Interviewer: The site on this Pseudomonas DUF3305 domain-containing protein mixes acidic and hydrophobic side chains across several strands and a loop. How does a nanobody cover the greasy parts while satisfying the polar groups beside them?

The target is: MKKLEFELQPLRVPSDWTITINNLYEIELTPETAHWFSSSVLLGGARQSTGYCFDSRVEPEGDPKGEFVVEFLTIKYDRKGEPIGDSAKTLEIFRTTCKKKYIEKIEQYMREN

The starting nanobody is: QWQLVESGGGLVQAGGSLRLSCTASGRTFGNSYAGWYRQTAGNEREWVAFIFKLGMTLYADSVKGRFTISRDNAKNTVYLQMNSLKPEDTAVYYCARIDQKIGSDDSKTYWGQGTPVTVSS

Modelled complex:
Amino acid sequence: MKKLEFELQPLRVPSDWTITINNLYEIELTPETAHWFSSSVLLGGARQSTGYCFDSRVEPEGDPKGEFVVEFLTIKYDRKGEPIGDSAKTLEIFRTTCKKKYIEKIEQYMREN
Amino acid sequence: QWQLVESGGGLVQAGGSLRLSCTASGRTFGNSYAGWYRQTAGNEREWVAFIFKLGMTLYADSVKGRFTISRDNAKNTVYLQMNSLKPEDTAVYYCARIDQKIGSDDSKTYWGQGTPVTVSS
Repeated sequence: MKKLEFELQPLRVPSDWTITINNLYEIELTPETAHWFSSSVLLGGARQSTGYCFDSRVEPEGDPKGEFVVEFLTIKYDRKGEPIGDSAKTLEIFRTTCKKKYIEKIEQYMREN
Repeated sequence: QWQLVESGGGLVQAGGSLRLSCTASGRTFGNSYAGWYRQTAGNEREWVAFIFKLGMTLYADSVKGRFTISRDNAKNTVYLQMNSLKPEDTAVYYCARIDQKIGSDDSKTYWGQGTPVTVSS
């Protein structure tokens, strides 16, 4: 018995990147699907070797008229591989109502960083 | 004066739960980074959990699956839900707010006063 009706959104992820949180499904944001976009994080990822990472969601959460929002940032890690919270530095905040542009922006960021 | 005030600490038996709260006065948490740290006597303050501006969370390995950080901007409060507590979780817990401007290398960390948590076996 399957617990989910939808597949996760396919993403082009470079080999050194890890998707740390993935609540992004292969569906469009509509009134009928808005529930699937209500997570506080839709998609988050990190390349620990460089410290580049991103965090994203729909704002307002679960709103069919909402925007996809992405925070691109860096964070440093200690010798044990734990993130150092006060080292976080925001590079860019990107907003779009278009899921395709949201995905393309994230994939581009991962390719270039 | 602007400050962070923690509450919710106390004595609890192993396996129990506590929810810590951290409320900012005078300024909002807004879209700041926030975190929880803990400290035992004679040791350096240890990072526990971190919440990013948009809500992504990170956890120390020792608490993953047991602790949950969250934020309620309407109440200007950051939470740490601590489940399945162990004696080794005994510490003074500190809330932190980390202010950072886009494009700046500098950040400023603001600390609360700390709330003691004791987990007895």

Designer: Every structure and binding effect here is computed, not measured. Numbering runs sequentially along each chain, with no antibody scheme. Each design is compared with the best so far, called the reference.

Interviewer: What does Lys53Pro do in the binder's CDR2?

Designer: It is predicted to be neutral. Proline gives up lysine's hydrogen bond to target Thr90 but still rests against target Glu71, suggesting that the bond is dispensable. Neutral substitutions are not carried forward.

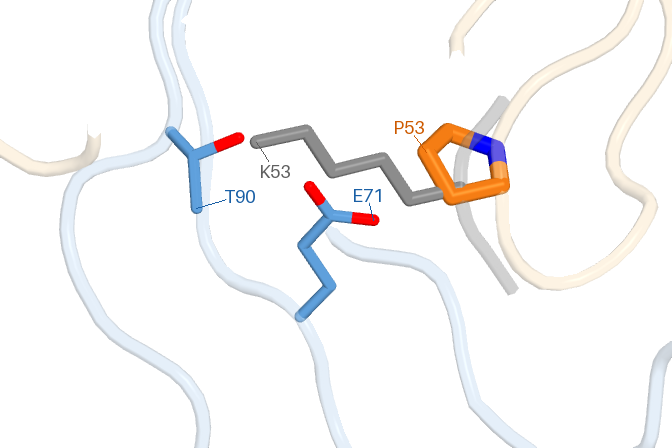
Lys53Pro beside target Glu71 and Thr90, with the old side chain gray, the new one orange and target residues blue. Only one of the repeated predictions is pictured each time, with dashes for its possible hydrogen bonds; the description keeps to bonds found in a majority of the models.

Interviewer: And its neighbor, Phe52Asn?

Designer: A large predicted loss. Phenylalanine lies against target Asp55, Leu73 and Ile75, whereas the asparagine design cannot be placed reliably. A polar amide probably suits that largely hydrophobic patch poorly.

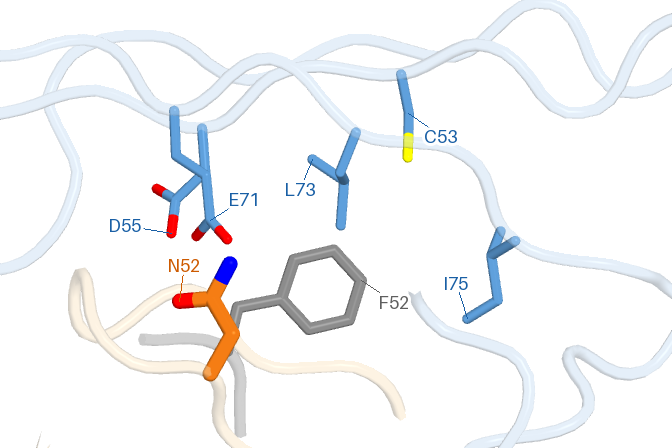
Phe52Asn laid onto the earlier design's pose, near target Asp55, Leu73 and Ile75.

Interviewer: What about Ile102Leu in CDR3?

Designer: Predicted binding is essentially unchanged. Leucine keeps contact with target Thr90 and trades Ile93 for Glu92, while binder Gly103 loses its backbone hydrogen bond to Thr90. Either isomer seems acceptable.

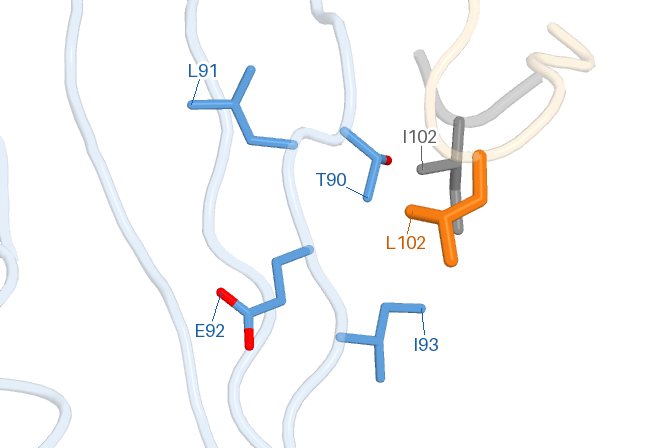
Ile102Leu with target Thr90, Leu91, Glu92 and Ile93.

Interviewer: How does Lys53Leu fare?

Designer: It scores level with the reference. Leucine still touches target Glu71, though binder residues 53 and 100 both lose hydrogen bonds to target Thr90. The positive charge appears unnecessary.

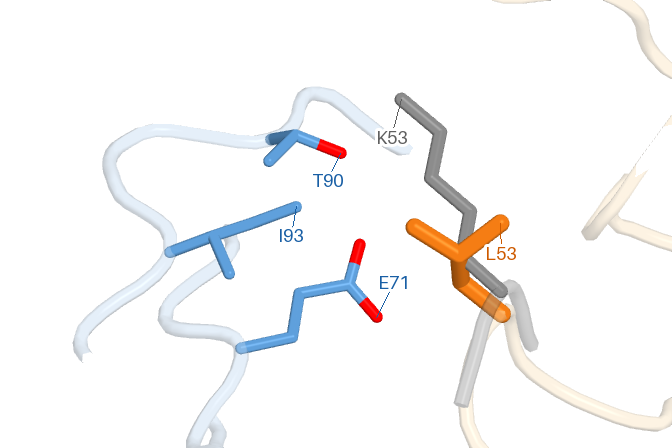
Lys53Leu with target Glu71, Thr90 and Ile93.

Interviewer: And Tyr33Trp in CDR1?

Designer: Neutral in the prediction. Tryptophan retains the hydrogen bond to target Glu71, loses the one to Thr90, and lies against Ala88 and Lys89. The larger ring is accommodated without evident benefit.

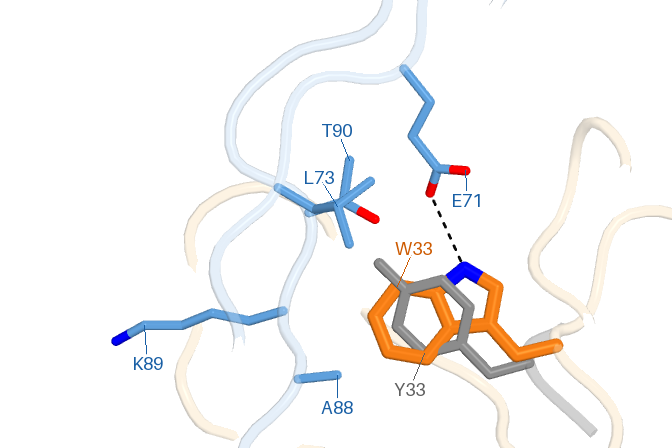
Tyr33Trp with target Glu71, Ala88, Lys89 and Thr90.

Interviewer: What happens with Phe50Gln in CDR2?

Designer: It comes out about even in the prediction. The ring touches target Gly85 and Ala88; glutamine leaves Ala88 but hydrogen-bonds to the Gly85 backbone. That bond may offset the lost packing.

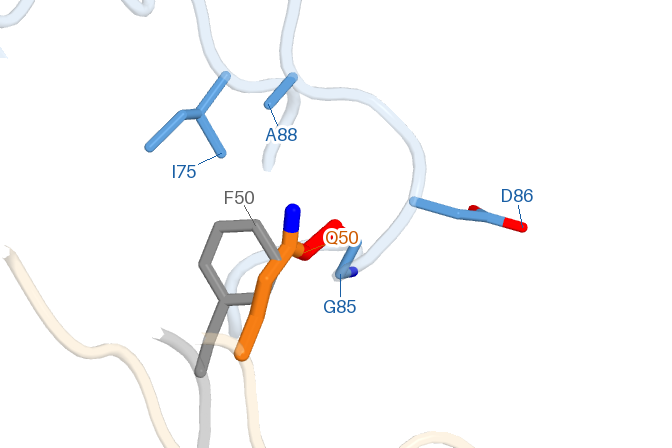
Phe50Gln with target Gly85, Asp86 and Ala88.

Interviewer: And Phe50Val?

Designer: This is predicted to be beneficial and becomes the reference. Valine touches only target Gly85. Binder Trp47 shifts from target Pro83 to Ile84 and Asp86, and binder Tyr33 gains a hydrogen bond to the target's Ala88 backbone. A compact hydrophobic residue may let its neighbors settle better against this loop.

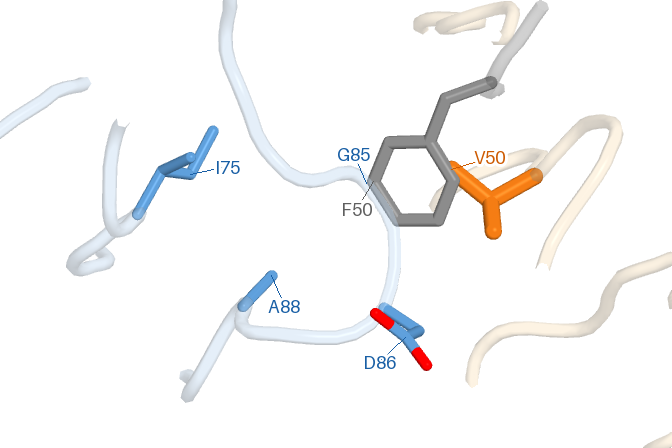
Phe50Val with target Ile75, Gly85, Asp86 and Ala88.

Interviewer: What does Lys53Arg do on that background?

Designer: It leaves predicted binding about the same. Arginine adds a salt bridge to target Glu71 and a hydrogen bond to Thr90, but binder Tyr33 and Gln100 lose their bonds to the target's Ala88 backbone. The changes may cancel.

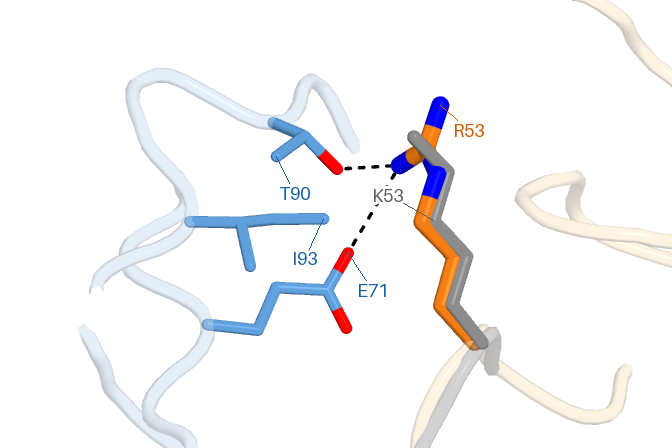
Lys53Arg with target Glu71, Thr90 and Ile93.

Interviewer: How about Tyr33Phe?

Designer: It is predicted to be neutral. The hydrogen bond to the target's Ala88 backbone disappears, but the ring stays against that residue. Here the ring seems to matter more than the hydroxyl.

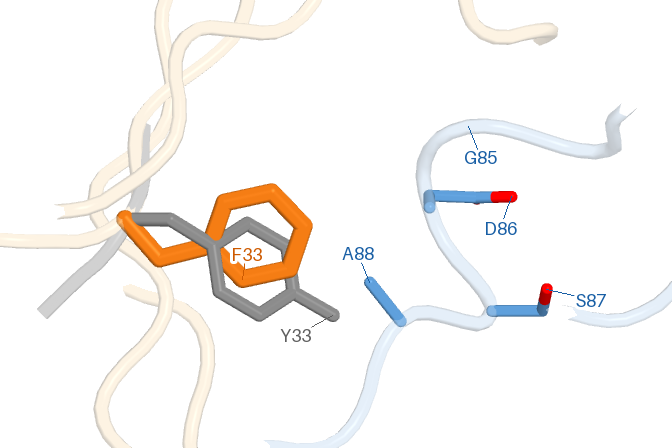
Tyr33Phe with target Gly85, Asp86, Ser87 and Ala88.

Interviewer: And Val50Tyr?

Designer: That design scores far below the reference. Tyrosine still touches target Gly85, but binder Tyr37 loses its hold on target Asp86, and binder Tyr33 switches its hydrogen bonding from target Ala88 to Glu71 and Thr90. Bulk probably disturbs the fit against the loop, consistent with valine outscoring phenylalanine.

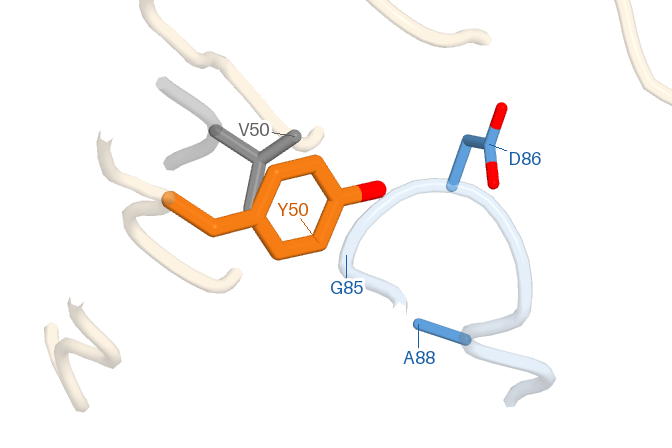
Val50Tyr with target Gly85, Asp86 and Ala88.

Interviewer: What about Lys53Glu?

Designer: Predicted binding is reduced. Packing against target Glu71 gives way to a backbone hydrogen bond. Since proline, leucine and arginine are tolerated, repulsion between the carboxylates is a likelier cause than the absence of lysine.

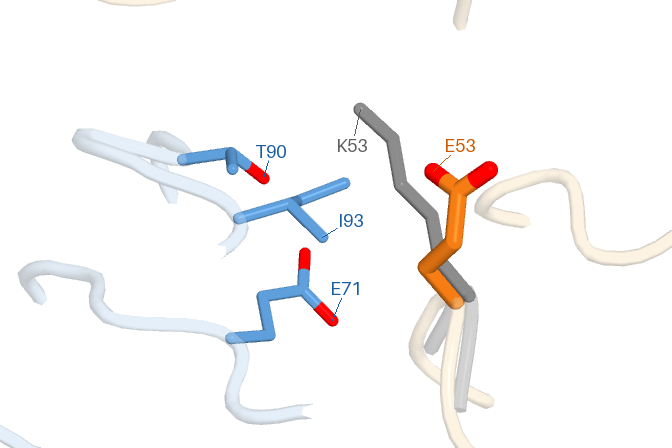
Lys53Glu with target Glu71, Thr90 and Ile93.

Interviewer: How does Gly103Ser in CDR3 compare?

Designer: It comes out behind in the prediction. Serine keeps the backbone hydrogen bond with target Thr90 and adds a bond to the Leu91 backbone, yet binder Ile102 loses contact with target Thr90. Making room for a side chain may cost more than the new bond returns.

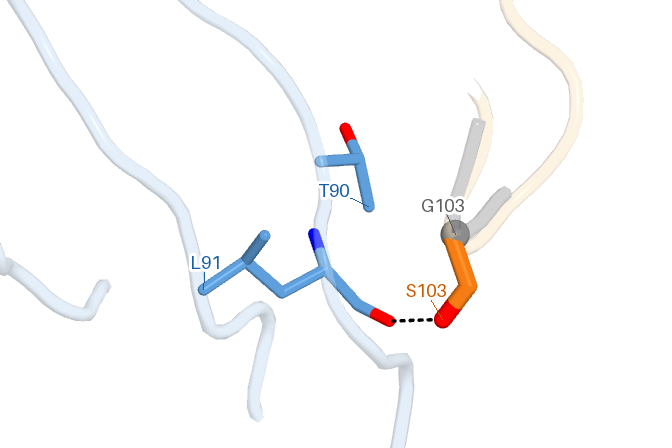
Gly103Ser with target Thr90 and Leu91.

Interviewer: And Phe52Pro?

Designer: A predicted gain, so it joins Phe50Val in the reference. Of the ring's contacts with target Leu73, Ile75 and Ala88, proline keeps only Leu73. Binder Tyr33 exchanges its bond to target Ala88 for bonds to Thr90's backbone and side chain, while binder Tyr37 releases target Asp86. Unlike asparagine, proline stays nonpolar, and it may also stiffen CDR2 in a useful shape.

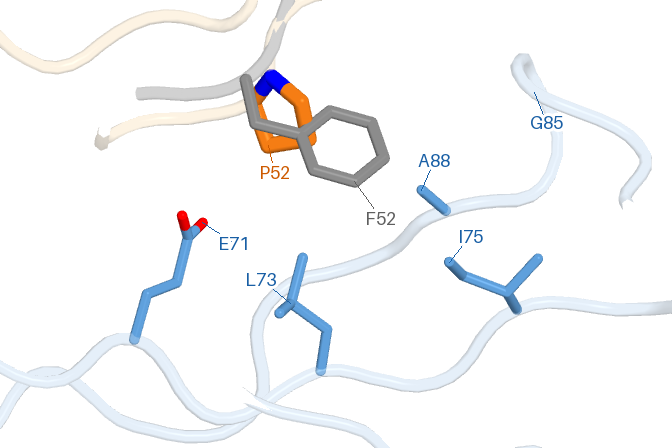
Phe52Pro with target Leu73, Ile75 and Ala88.

Interviewer: What does Gly30Ser do in CDR1?

Designer: Predicted binding is improved, and this design becomes the reference. Neither residue touches the target consistently, and binder Gly103 loses its backbone bond with target Thr90. The contacts do not explain the gain.

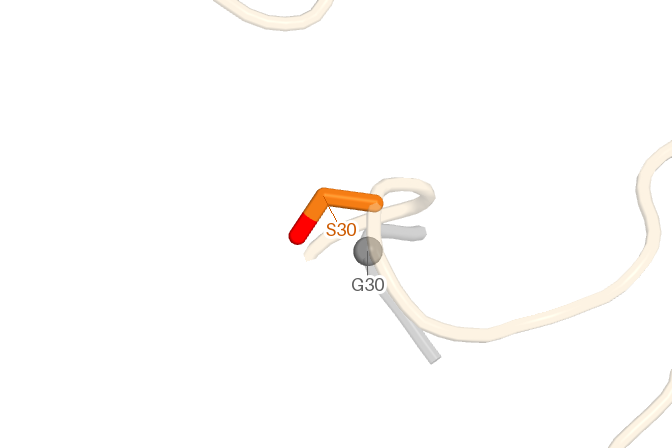
Gly30Ser, with no target residue near enough to draw.

Interviewer: How about Tyr33Ile?

Designer: It is predicted to be deleterious. Isoleucine reaches target Ala88 but loses the packing and hydrogen bonds with Thr90, although binder Tyr37 regains a bond to target Asp86. Phenylalanine and tryptophan are tolerated on earlier references, so the missing aromatic ring may be responsible.

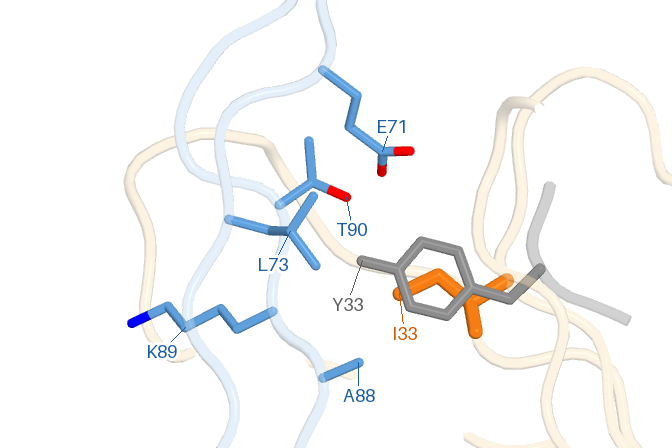
Tyr33Ile with target Glu71, Ala88 and Thr90.

Interviewer: And Leu58Asp in CDR2?

Designer: It falls far behind in the prediction. Leucine nestles against target Ile75, Pro83 and Gly85, while the aspartate design has no dependable binding geometry. Burying a charge on that nonpolar surface is probably costly.

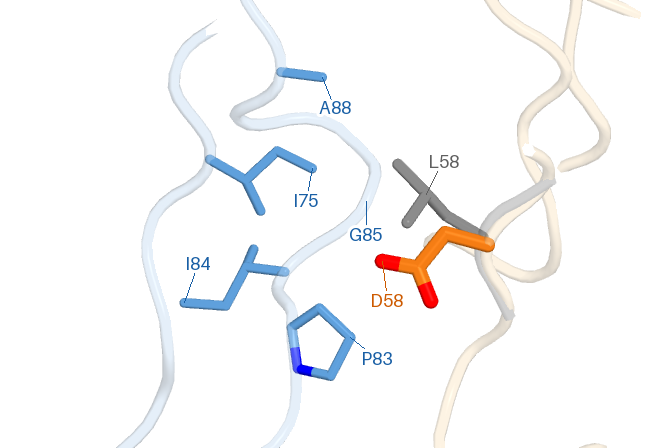
Leu58Asp laid onto the earlier design's pose, near target Ile75, Pro83 and Gly85.

Interviewer: Which design is best overall?

Designer: Gly30Ser/Phe50Val/Phe52Pro, which scores far above the start and has a confidently predicted interface.

Its sequence is: QWQLVESGGGLVQAGGSLRLSCTASGRTFSNSYAGWYRQTAGNEREWVAVIPKLGMTLYADSVKGRFTISRDNAKNTVYLQMNSLKPEDTAVYYCARIDQKIGSDDSKTYWGQGTPVTVSS

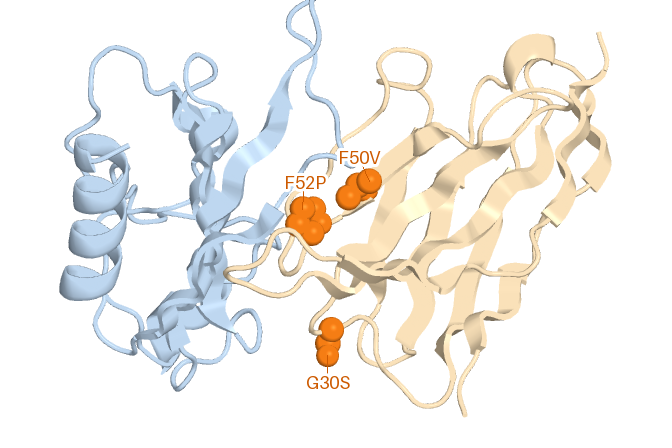
The final complex, with the target pale blue, the binder pale orange and side chains that differ from the start as orange spheres.

Interviewer: What does this target want from a binder?

Designer: The predictions favor meeting the target's Asp55 and Glu71 with backbone hydrogen bonds from binder residues 53 to 56. Binder Tyr33, Gln100 and Ile102 gather around target Thr90. Binder Trp47, Val50 and Leu58 cover the target loop from Pro83 to Asp86, and binder Lys64 forms a salt bridge with target Glu82.

On the binder, they favor an aromatic ring at 33, a compact hydrophobic residue at 50, and nonpolar residues at 52 and 58, with proline the best tried at 52. They also prefer serine at 30 and glycine at 103, while 53 accepts varied uncharged or positive side chains. They argue against tyrosine at 50, asparagine at 52, isoleucine at 33, and acidic side chains at 53 or 58.